Side-chain substitutions in a nanobody against a Cyanobium gracile anti-anti-sigma factor

The target is the anti-anti-sigma regulatory factor (antagonist of anti-sigma factor) from Cyanobium gracile.

Target sequence: MIHPSGILDEVSGRALLGEVCQALSAGEERVVIACEGITFMDSNGFSALVRCLKKVREAGHRLSLQSPGPQMKMVLEMTGTDKIFEVV

Starting nanobody, numbered sequentially along the chain: QVQLVETGGGLVQPGGSLRLSCAASGFDFSSSWVGWARQVPGKGLEWVSYIFDDGTTLYQDSVKGRFTISRDNAKSTVYLQMNSLKPEDTAVYYCATPKGKGLRNPDSLSWGQGTQVTVSS

Modelled complex:
Amino acid sequence: MIHPSGILDEVSGRALLGEVCQALSAGEERVVIACEGITFMDSNGFSALVRCLKKVREAGHRLSLQSPGPQMKMVLEMTGTDKIFEVV
Amino acid sequence: QVQLVETGGGLVQPGGSLRLSCAASGFDFSSSWVGWARQVPGKGLEWVSYIFDDGTTLYQDSVKGRFTISRDNAKSTVYLQMNSLKPEDTAVYYCATPKGKGLRNPDSLSWGQGTQVTVSS
């Protein structure tokens, strides 16, 4: 389980993608991002989250977002990606 | 001032094709994502597809395999190639992009004026 914290932006988004890729290389079939610690997701952070999803799907695996906060939920809803991302 | 102008809508028979264009100005297009959404009469807004600055794309399941989103950074334009059109695809199509990096509320997105697509016999 991956635990990003603070603002999900361009820099932390690249770090998150790196952690997702490491989990996939380790054979993780279900990658879980614990979103409780994310206080804000900006436009570049959203782009990075989509890259994570694509990477996991290309490997034939599942990505889950655990406990997204209110602002992150609002971003997913206003972009319609709440129907694409699995939230647990 | 972010500006988005949609063109390319029209009337087409089922099974036909249309190519929509979203001409963008007033922001750093090459570093931004752009999405297409549609307003079906009597229903809410429905997102259709997205393209990100690195070329990553997402599609709603109902359009996968029929619609292709692309971008041309030199022309600051996003395209939506719509093939195998169905009556259910009838809608006003809008492109949208973030006004800036912040995503604080729904007003954080800038929208075009829309282009009508009608699929009918």

Every structure and binding outcome described here comes from computation rather than experiment.

The first mutant carries Tyr50→His and Asp54→Glu in CDR2. In the starting nanobody, our initial reference, Tyr50 hydrogen-bonds to the backbone of target Thr79 and rests against Thr79 and Thr81, while Asp54 forms a salt bridge with target Arg51. Once both substitutions are made, the predicted interaction is greatly strengthened, and this mutant becomes the reference. His50 keeps the hydrogen bond without the packing, and Glu54 keeps the salt bridge, although nanobody Asp53 loses its own to Arg51. The smaller ring or the longer acid may fit more comfortably, but the contacts do not explain so large a gain.

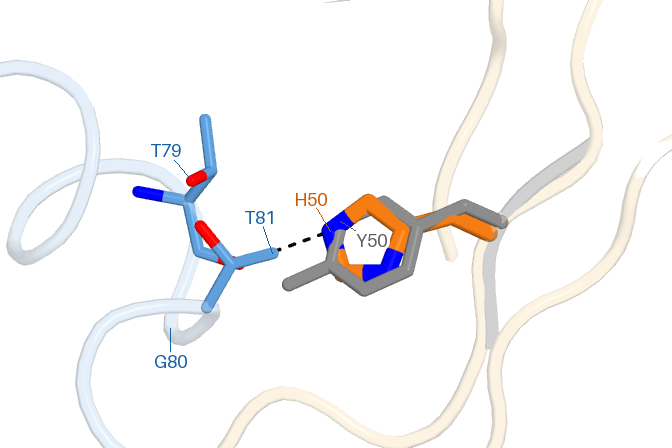
Tyr50→His beside target Thr79, Gly80 and Thr81, with the old side chain gray, the new one orange and target residues blue. In every panel, a dashed line is a polar contact in that particular model; the description keeps to bonds found in a majority of the models.

Thr56→Asn and Leu109→Tyr alter residues that lie against target Lys54 and Met78, respectively. According to the structural model, the pair sharply decreases binding, so the reference stands. No reliable bound arrangement emerges. A bulky, polar-tipped tyrosine may suit the methionine less well than leucine does, though Asn56 could also be responsible.

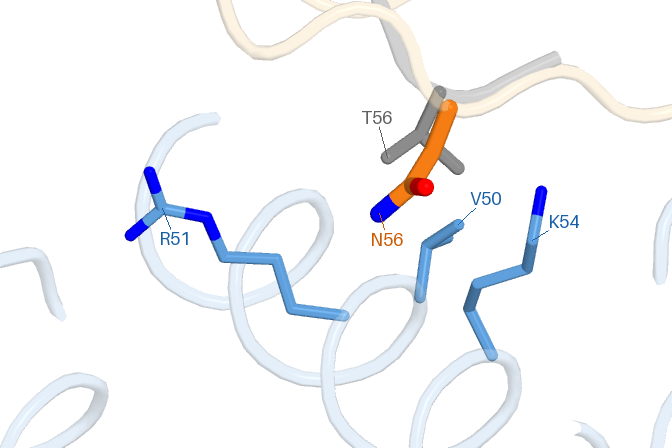
Thr56→Asn near target Val50, Arg51 and Lys54.

Pro98→Thr and Leu103→Glu both fall in CDR3. Pro98 touches target Ser43, while Leu103 nestles among target Asp42, Ser43, Val75 and Met78 and makes a backbone hydrogen bond to Gln71. This mutant is likely to bind far less avidly than the reference and is set aside. Its placement is uncertain, but a carboxylate would plausibly be unwelcome between hydrophobic side chains and an aspartate.

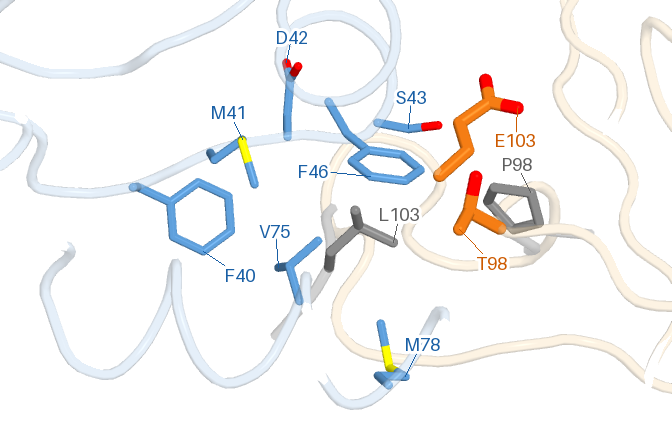
Leu103→Glu and Pro98→Thr laid onto the reference pose, near target Asp42, Ser43, Val75 and Met78.

The next mutant combines Trp33→Val with Asn105→Gln. Trp33, in CDR1, hydrogen-bonds to target Ser43 and packs against Phe46 and Thr79, whereas Asn105 only grazes target Met74 and Met78. Evaluated computationally, the substitutions hurt binding badly and are dropped. The complex cannot be modelled with confidence. Valine is probably too small to cover the surface that the indole ring occupies.

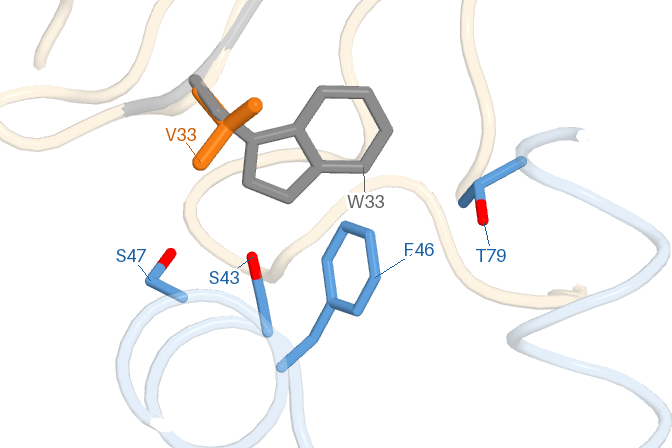
Trp33→Val laid onto the reference pose, with target Ser43, Phe46, Ser47 and Thr79.

Glu54→Ser replaces the acid paired with target Arg51, and Leu58→Gln replaces a leucine lying on target Val50 and Ile84. Predicted binding strength seems much lower than for the reference, which is retained. No dependable pose is found. A polar amide on that hydrophobic patch may be costly, and serine may be too short to engage the arginine.

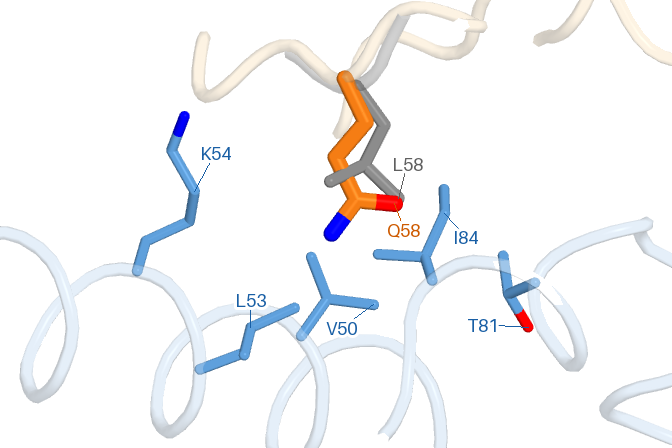
Leu58→Gln laid onto the reference pose, near target Val50, Leu53, Thr81 and Ile84.

Lys101→Ser comes with Leu109→Trp. Lys101 shares a main-chain hydrogen bond with target Ser43, and Leu109 contacts target Met78. With these substitutions made, the modelled interaction is severely undermined, and neither is kept. Ser101 preserves the main-chain bond, but Trp109 only brushes Met78 and Thr79. Nanobody Trp33 trades its hydrogen bond to Ser43 for packing, and Pro98 loses its contact there, suggesting that the changes disturb how the loops sit.

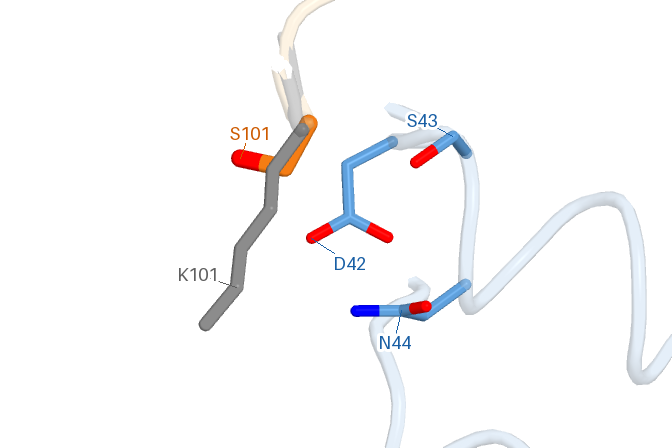
Lys101→Ser beside target Asp42, Ser43 and Asn44.

Leu58→Tyr and Leu103→Tyr put aromatic rings at two sites, one facing target Val50 and Ile84, the other facing target Asp42, Ser43, Val75 and Met78. The structural model indicates a large decrease in binding, leaving the reference unchanged. The mutant has no convincing docked position. One or both sites may lack room for a rigid ring and its hydroxyl.

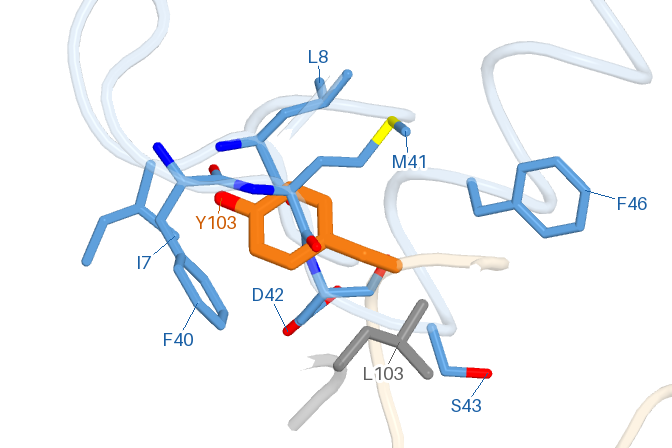
Leu103→Tyr laid onto the reference pose, near target Phe40, Met41, Asp42, Ser43 and Phe46.

Trp33→Phe changes the ring that contacts target Ser43, Phe46 and Thr79, and Thr56→Asp changes the residue resting on target Lys54. This mutant is predicted to bind more avidly than the reference and takes its place. Phe33 gives up the Ser43 hydrogen bond but still packs against Phe46 and Thr79, so that bond appears dispensable. Asp56 keeps the Lys54 contact and adds a salt bridge to target Arg51, to which nanobody Glu54 gains a backbone hydrogen bond. An acid plausibly suits this basic patch, although either substitution could account for the gain.

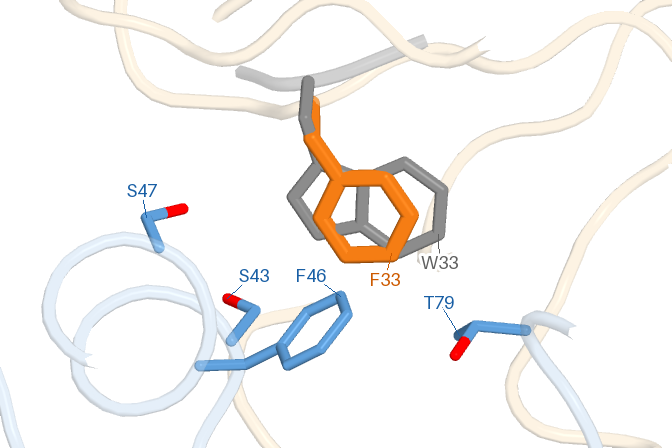
Trp33→Phe with target Ser43, Phe46, Ser47 and Thr79.

Ser108→Thr and Leu109→Ser alter neighbours at target Met78, which Ser108 skims and Leu109 packs against. In the computed evaluation, they hurt binding greatly and are discarded. The bound geometry is unresolved. Every mutant replacing Leu109 has fared poorly, hinting that a medium aliphatic side chain suits Met78, though each carries a second change.

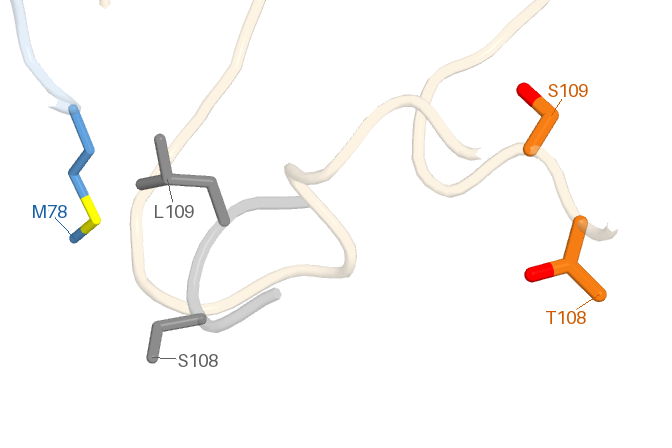
Leu109→Ser and Ser108→Thr laid onto the reference pose, beside target Met78.

Phe33→Gln, Thr57→Gln and Asn105→Lys are made together. Phe33 lies on target Phe46 and Thr79, Thr57 makes a backbone hydrogen bond to target Lys54, and Asn105 lightly touches target Met74 and Met78. Modelled binding seems far weaker than for the reference, so none is adopted. No trustworthy complex results. As with valine at position 33, loss of the aromatic ring is a reasonable suspect.

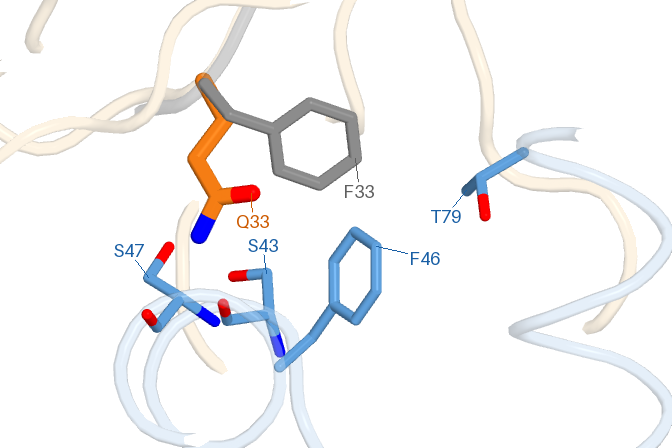
Phe33→Gln laid onto the reference pose, with target Ser43, Phe46, Ser47 and Thr79.

Arg104→Ile replaces a CDR3 residue that leans on target Phe40, and Asn105→Ser shortens its neighbour near target Met74 and Met78. Once these are made, the predicted interaction is heavily undermined, and the reference stays. Ile104 packs against target Ser43, Phe46 and Val75 instead. Nanobody Lys101 loses its main-chain bond to Ser43, and Leu103 its contact with target Asp42. The new hydrophobic residue may draw CDR3 out of its favourable arrangement.

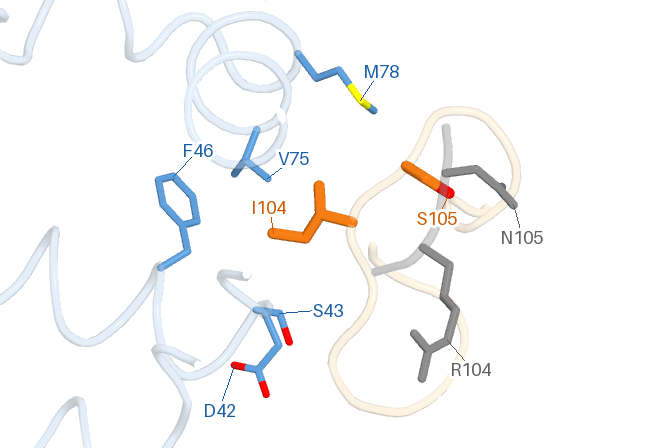
Arg104→Ile and Asn105→Ser, with the reference laid onto the new pose, near target Ser43, Phe46, Val75 and Met78.

Phe52→Ser is paired with Arg104→Lys. Phe52 covers Phe46, Ser47 and Val50 on a target helix, and Arg104 meets target Phe40. According to the model, binding decreases steeply, and the pair is rejected. The nanobody cannot be placed reliably. Lysine conserves the charge, so stripping the ring from a largely hydrophobic surface seems the likelier cause.

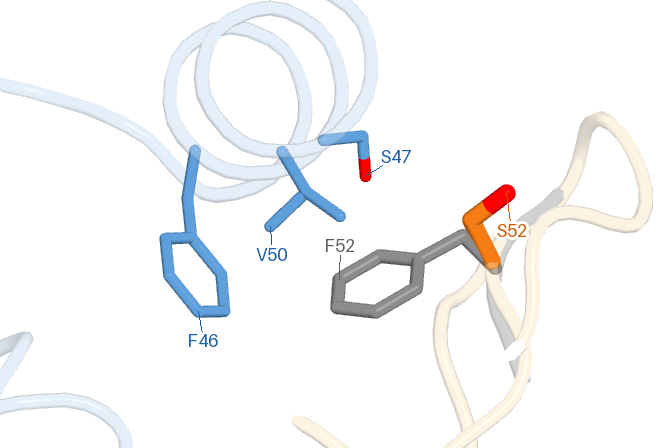
Phe52→Ser laid onto the reference pose, against target Phe46, Ser47 and Val50.

Another mutant carries His50→Gln, Asp53→Gly and Arg104→Phe. His50 hydrogen-bonds to the backbone of target Thr79, Asp53 just reaches target Ser47, and Arg104 rests on target Phe40. It is expected to bind much less avidly than the reference and goes no further. Without a credible pose the cause is unclear, although glycine could loosen CDR2 and phenylalanine could rearrange CDR3.

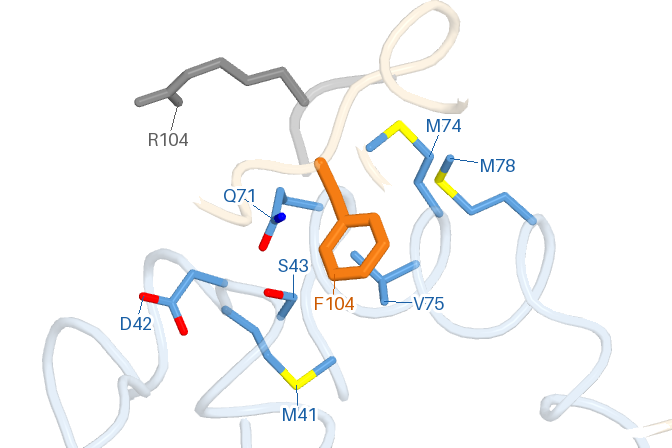
Arg104→Phe near target Asp42, Ser43, Gln71, Met74, Val75 and Met78.

Leu58→Ile and Pro98→Ile affect, respectively, the contact with target Val50 and Ile84 and the contact with target Ser43. When evaluated in the model, they hurt binding severely, and the reference is kept. No well-defined complex is obtained. Position 58 may need the shape of leucine as well as its hydrophobicity, or CDR3 may depend on the backbone constraint of proline.

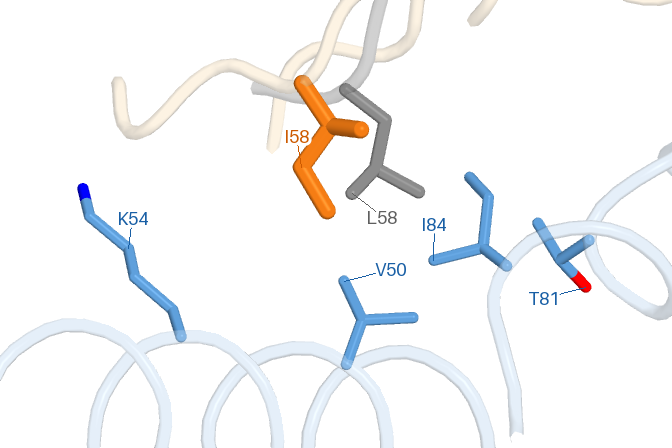
Leu58→Ile among target Val50, Lys54, Thr81 and Ile84.

Phe52→Trp, Glu54→Asp and Leu103→Val each keep the chemical class but change the size. Phe52 sits on target Phe46, Ser47 and Val50, Glu54 pairs with target Arg51, and Leu103 fills the site by target Val75 and Met78. Computed binding strength seems far below that of the reference, which remains in place. The pose shifts: Trp52 hydrogen-bonds to Ser47 and Asp54 keeps the salt bridge, but Val103 merely grazes target Asp42. Nanobody Phe33 leaves target Phe46 and Thr79, and framework Trp47 loses its hydrogen bond to the Met78 backbone. The new polar contacts apparently cannot repay the lost packing.

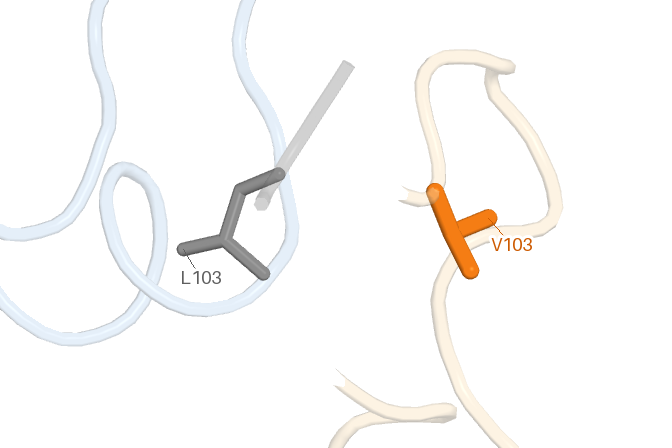
Leu103→Val, with the reference laid onto the new pose and no target residue close enough to draw.

Phe52→Ile, Glu54→Leu and Gly100→Ala change the ring over target Phe46, Ser47 and Val50, the acid at target Arg51, and a glycine just within reach of target Ser43. With all three made, the predicted interaction is greatly undermined, and they are not carried forward. Ile52 touches Val50 and Arg51 but not Phe46 or Ser47, Leu54 meets Arg51 without polar bonds, and Ala100 has no steady contact. Lost aromatic packing and poorer bonding to the arginine may both contribute.

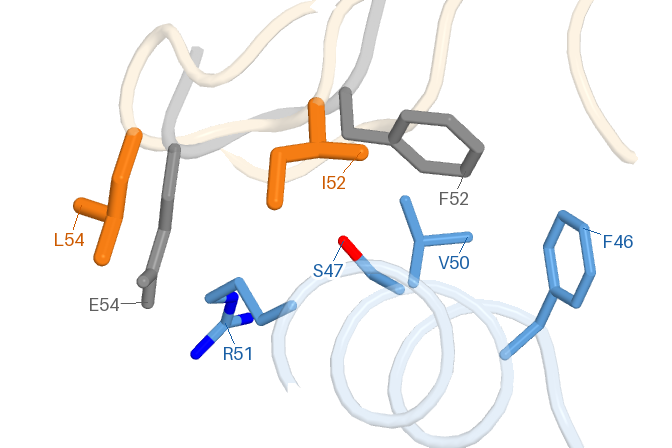
Phe52→Ile and Glu54→Leu beside target Phe46, Ser47, Val50 and Arg51.

Glu54→Gln, Gly100→Asp and Asn105→Ser alter the salt bridge to target Arg51 and two marginal contacts, Gly100 at target Ser43 and Asn105 at target Met74 and Met78. According to the structural model, they increase binding, and the mutant becomes the reference. Gln54 packs and hydrogen-bonds with Arg51, suggesting that a charge here is unnecessary while Asp56 supplies a salt bridge. Asp100 makes no consistent contact, and Ser105 stays peripheral. Elsewhere, nanobody Lys101 gains a hydrogen bond to target Asn44, Pro106 meets Met74, and Phe33 replaces Pro98 against Ser43, so part of the benefit may be indirect.

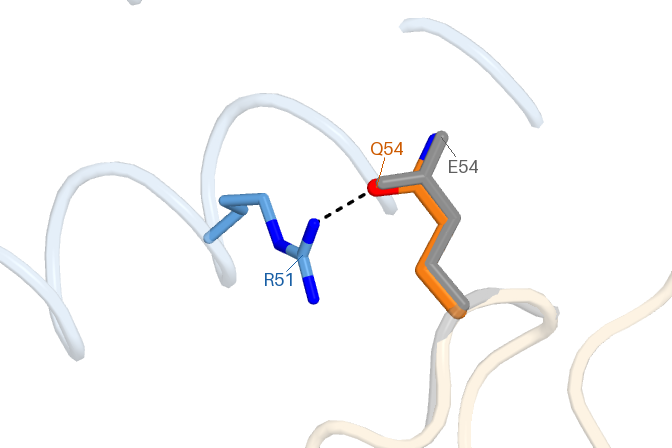
Glu54→Gln beside target Arg51.

Ser31→Lys, Asp56→Leu and Asp100→Pro are introduced together. Ser31 scarcely touches target Asn44, Asp56 lies against target Arg51 and Lys54 and forms a salt bridge with the arginine, and Asp100 has no regular partner. The mutant is predicted to bind far less avidly than the reference and is not kept. Lys31 and Pro100 add no firm contact. Leu56 packs against target Val50, Arg51 and Lys54, but the salt bridge disappears, as do the contacts of nanobody Gln54 with Arg51. Loss of this polar network is the likely reason.

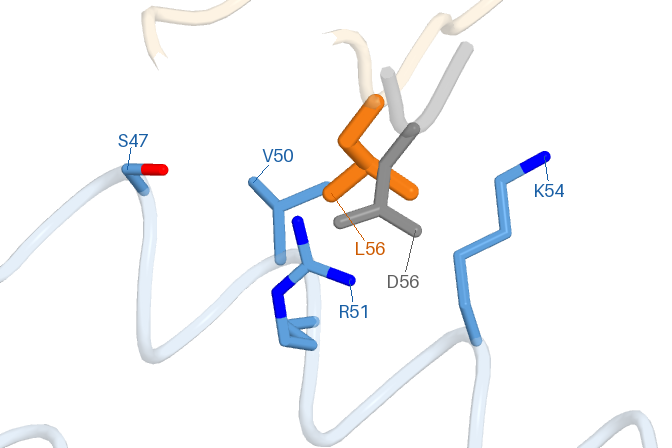
Asp56→Leu near target Ser47, Val50, Arg51 and Lys54.

The best design overall carries Trp33→Phe, Tyr50→His, Asp54→Gln (by way of Glu), Thr56→Asp, Gly100→Asp and Asn105→Ser. Its interface is modelled with confidence, and its predicted binding is far better than that of the starting nanobody.

Final sequence: QVQLVETGGGLVQPGGSLRLSCAASGFDFSSSFVGWARQVPGKGLEWVSHIFDQGDTLYQDSVKGRFTISRDNAKSTVYLQMNSLKPEDTAVYYCATPKDKGLRSPDSLSWGQGTQVTVSS

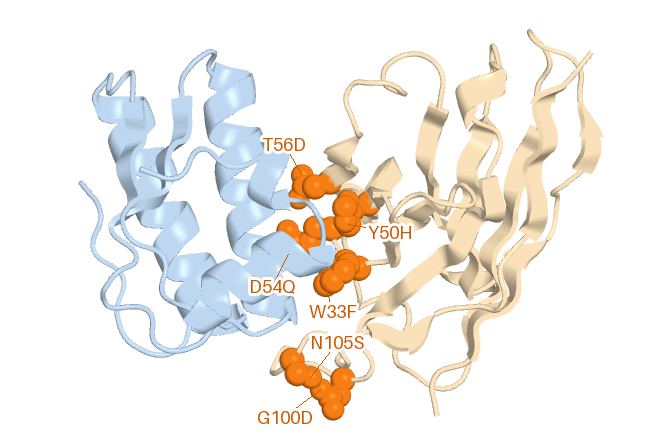
The final complex, with the target pale blue, the nanobody pale orange and side chains that differ from the start as orange spheres.

For this target, the predictions favor closely fitted hydrophobic side chains bordered by polar ones. Because substitutions are always combined, each positional preference is an inference. Nanobody positions 33 and 52 do best with aromatic rings, phenylalanine serving at both, against target Phe46, Val50 and Thr79. Leucine is favored at 58 against target Val50 and Ile84, at 103 against Val75 and Met78, and more tentatively at 109. Target Arg51 and Lys54 are best met by aspartate at 56 and a long polar residue, glutamine or glutamate, at 54. Nanobody Trp47 and His50 hydrogen-bond to the target backbone at Met78 and Thr79, while Lys101 and Arg104 hold CDR3 against target Ser43, Asn44 and Phe40.

The predictions disfavor removing either aromatic ring, reshaping the leucines or making them polar, replacing Pro98 or Arg104, and offering target Arg51 hydrophobic partners in place of polar ones.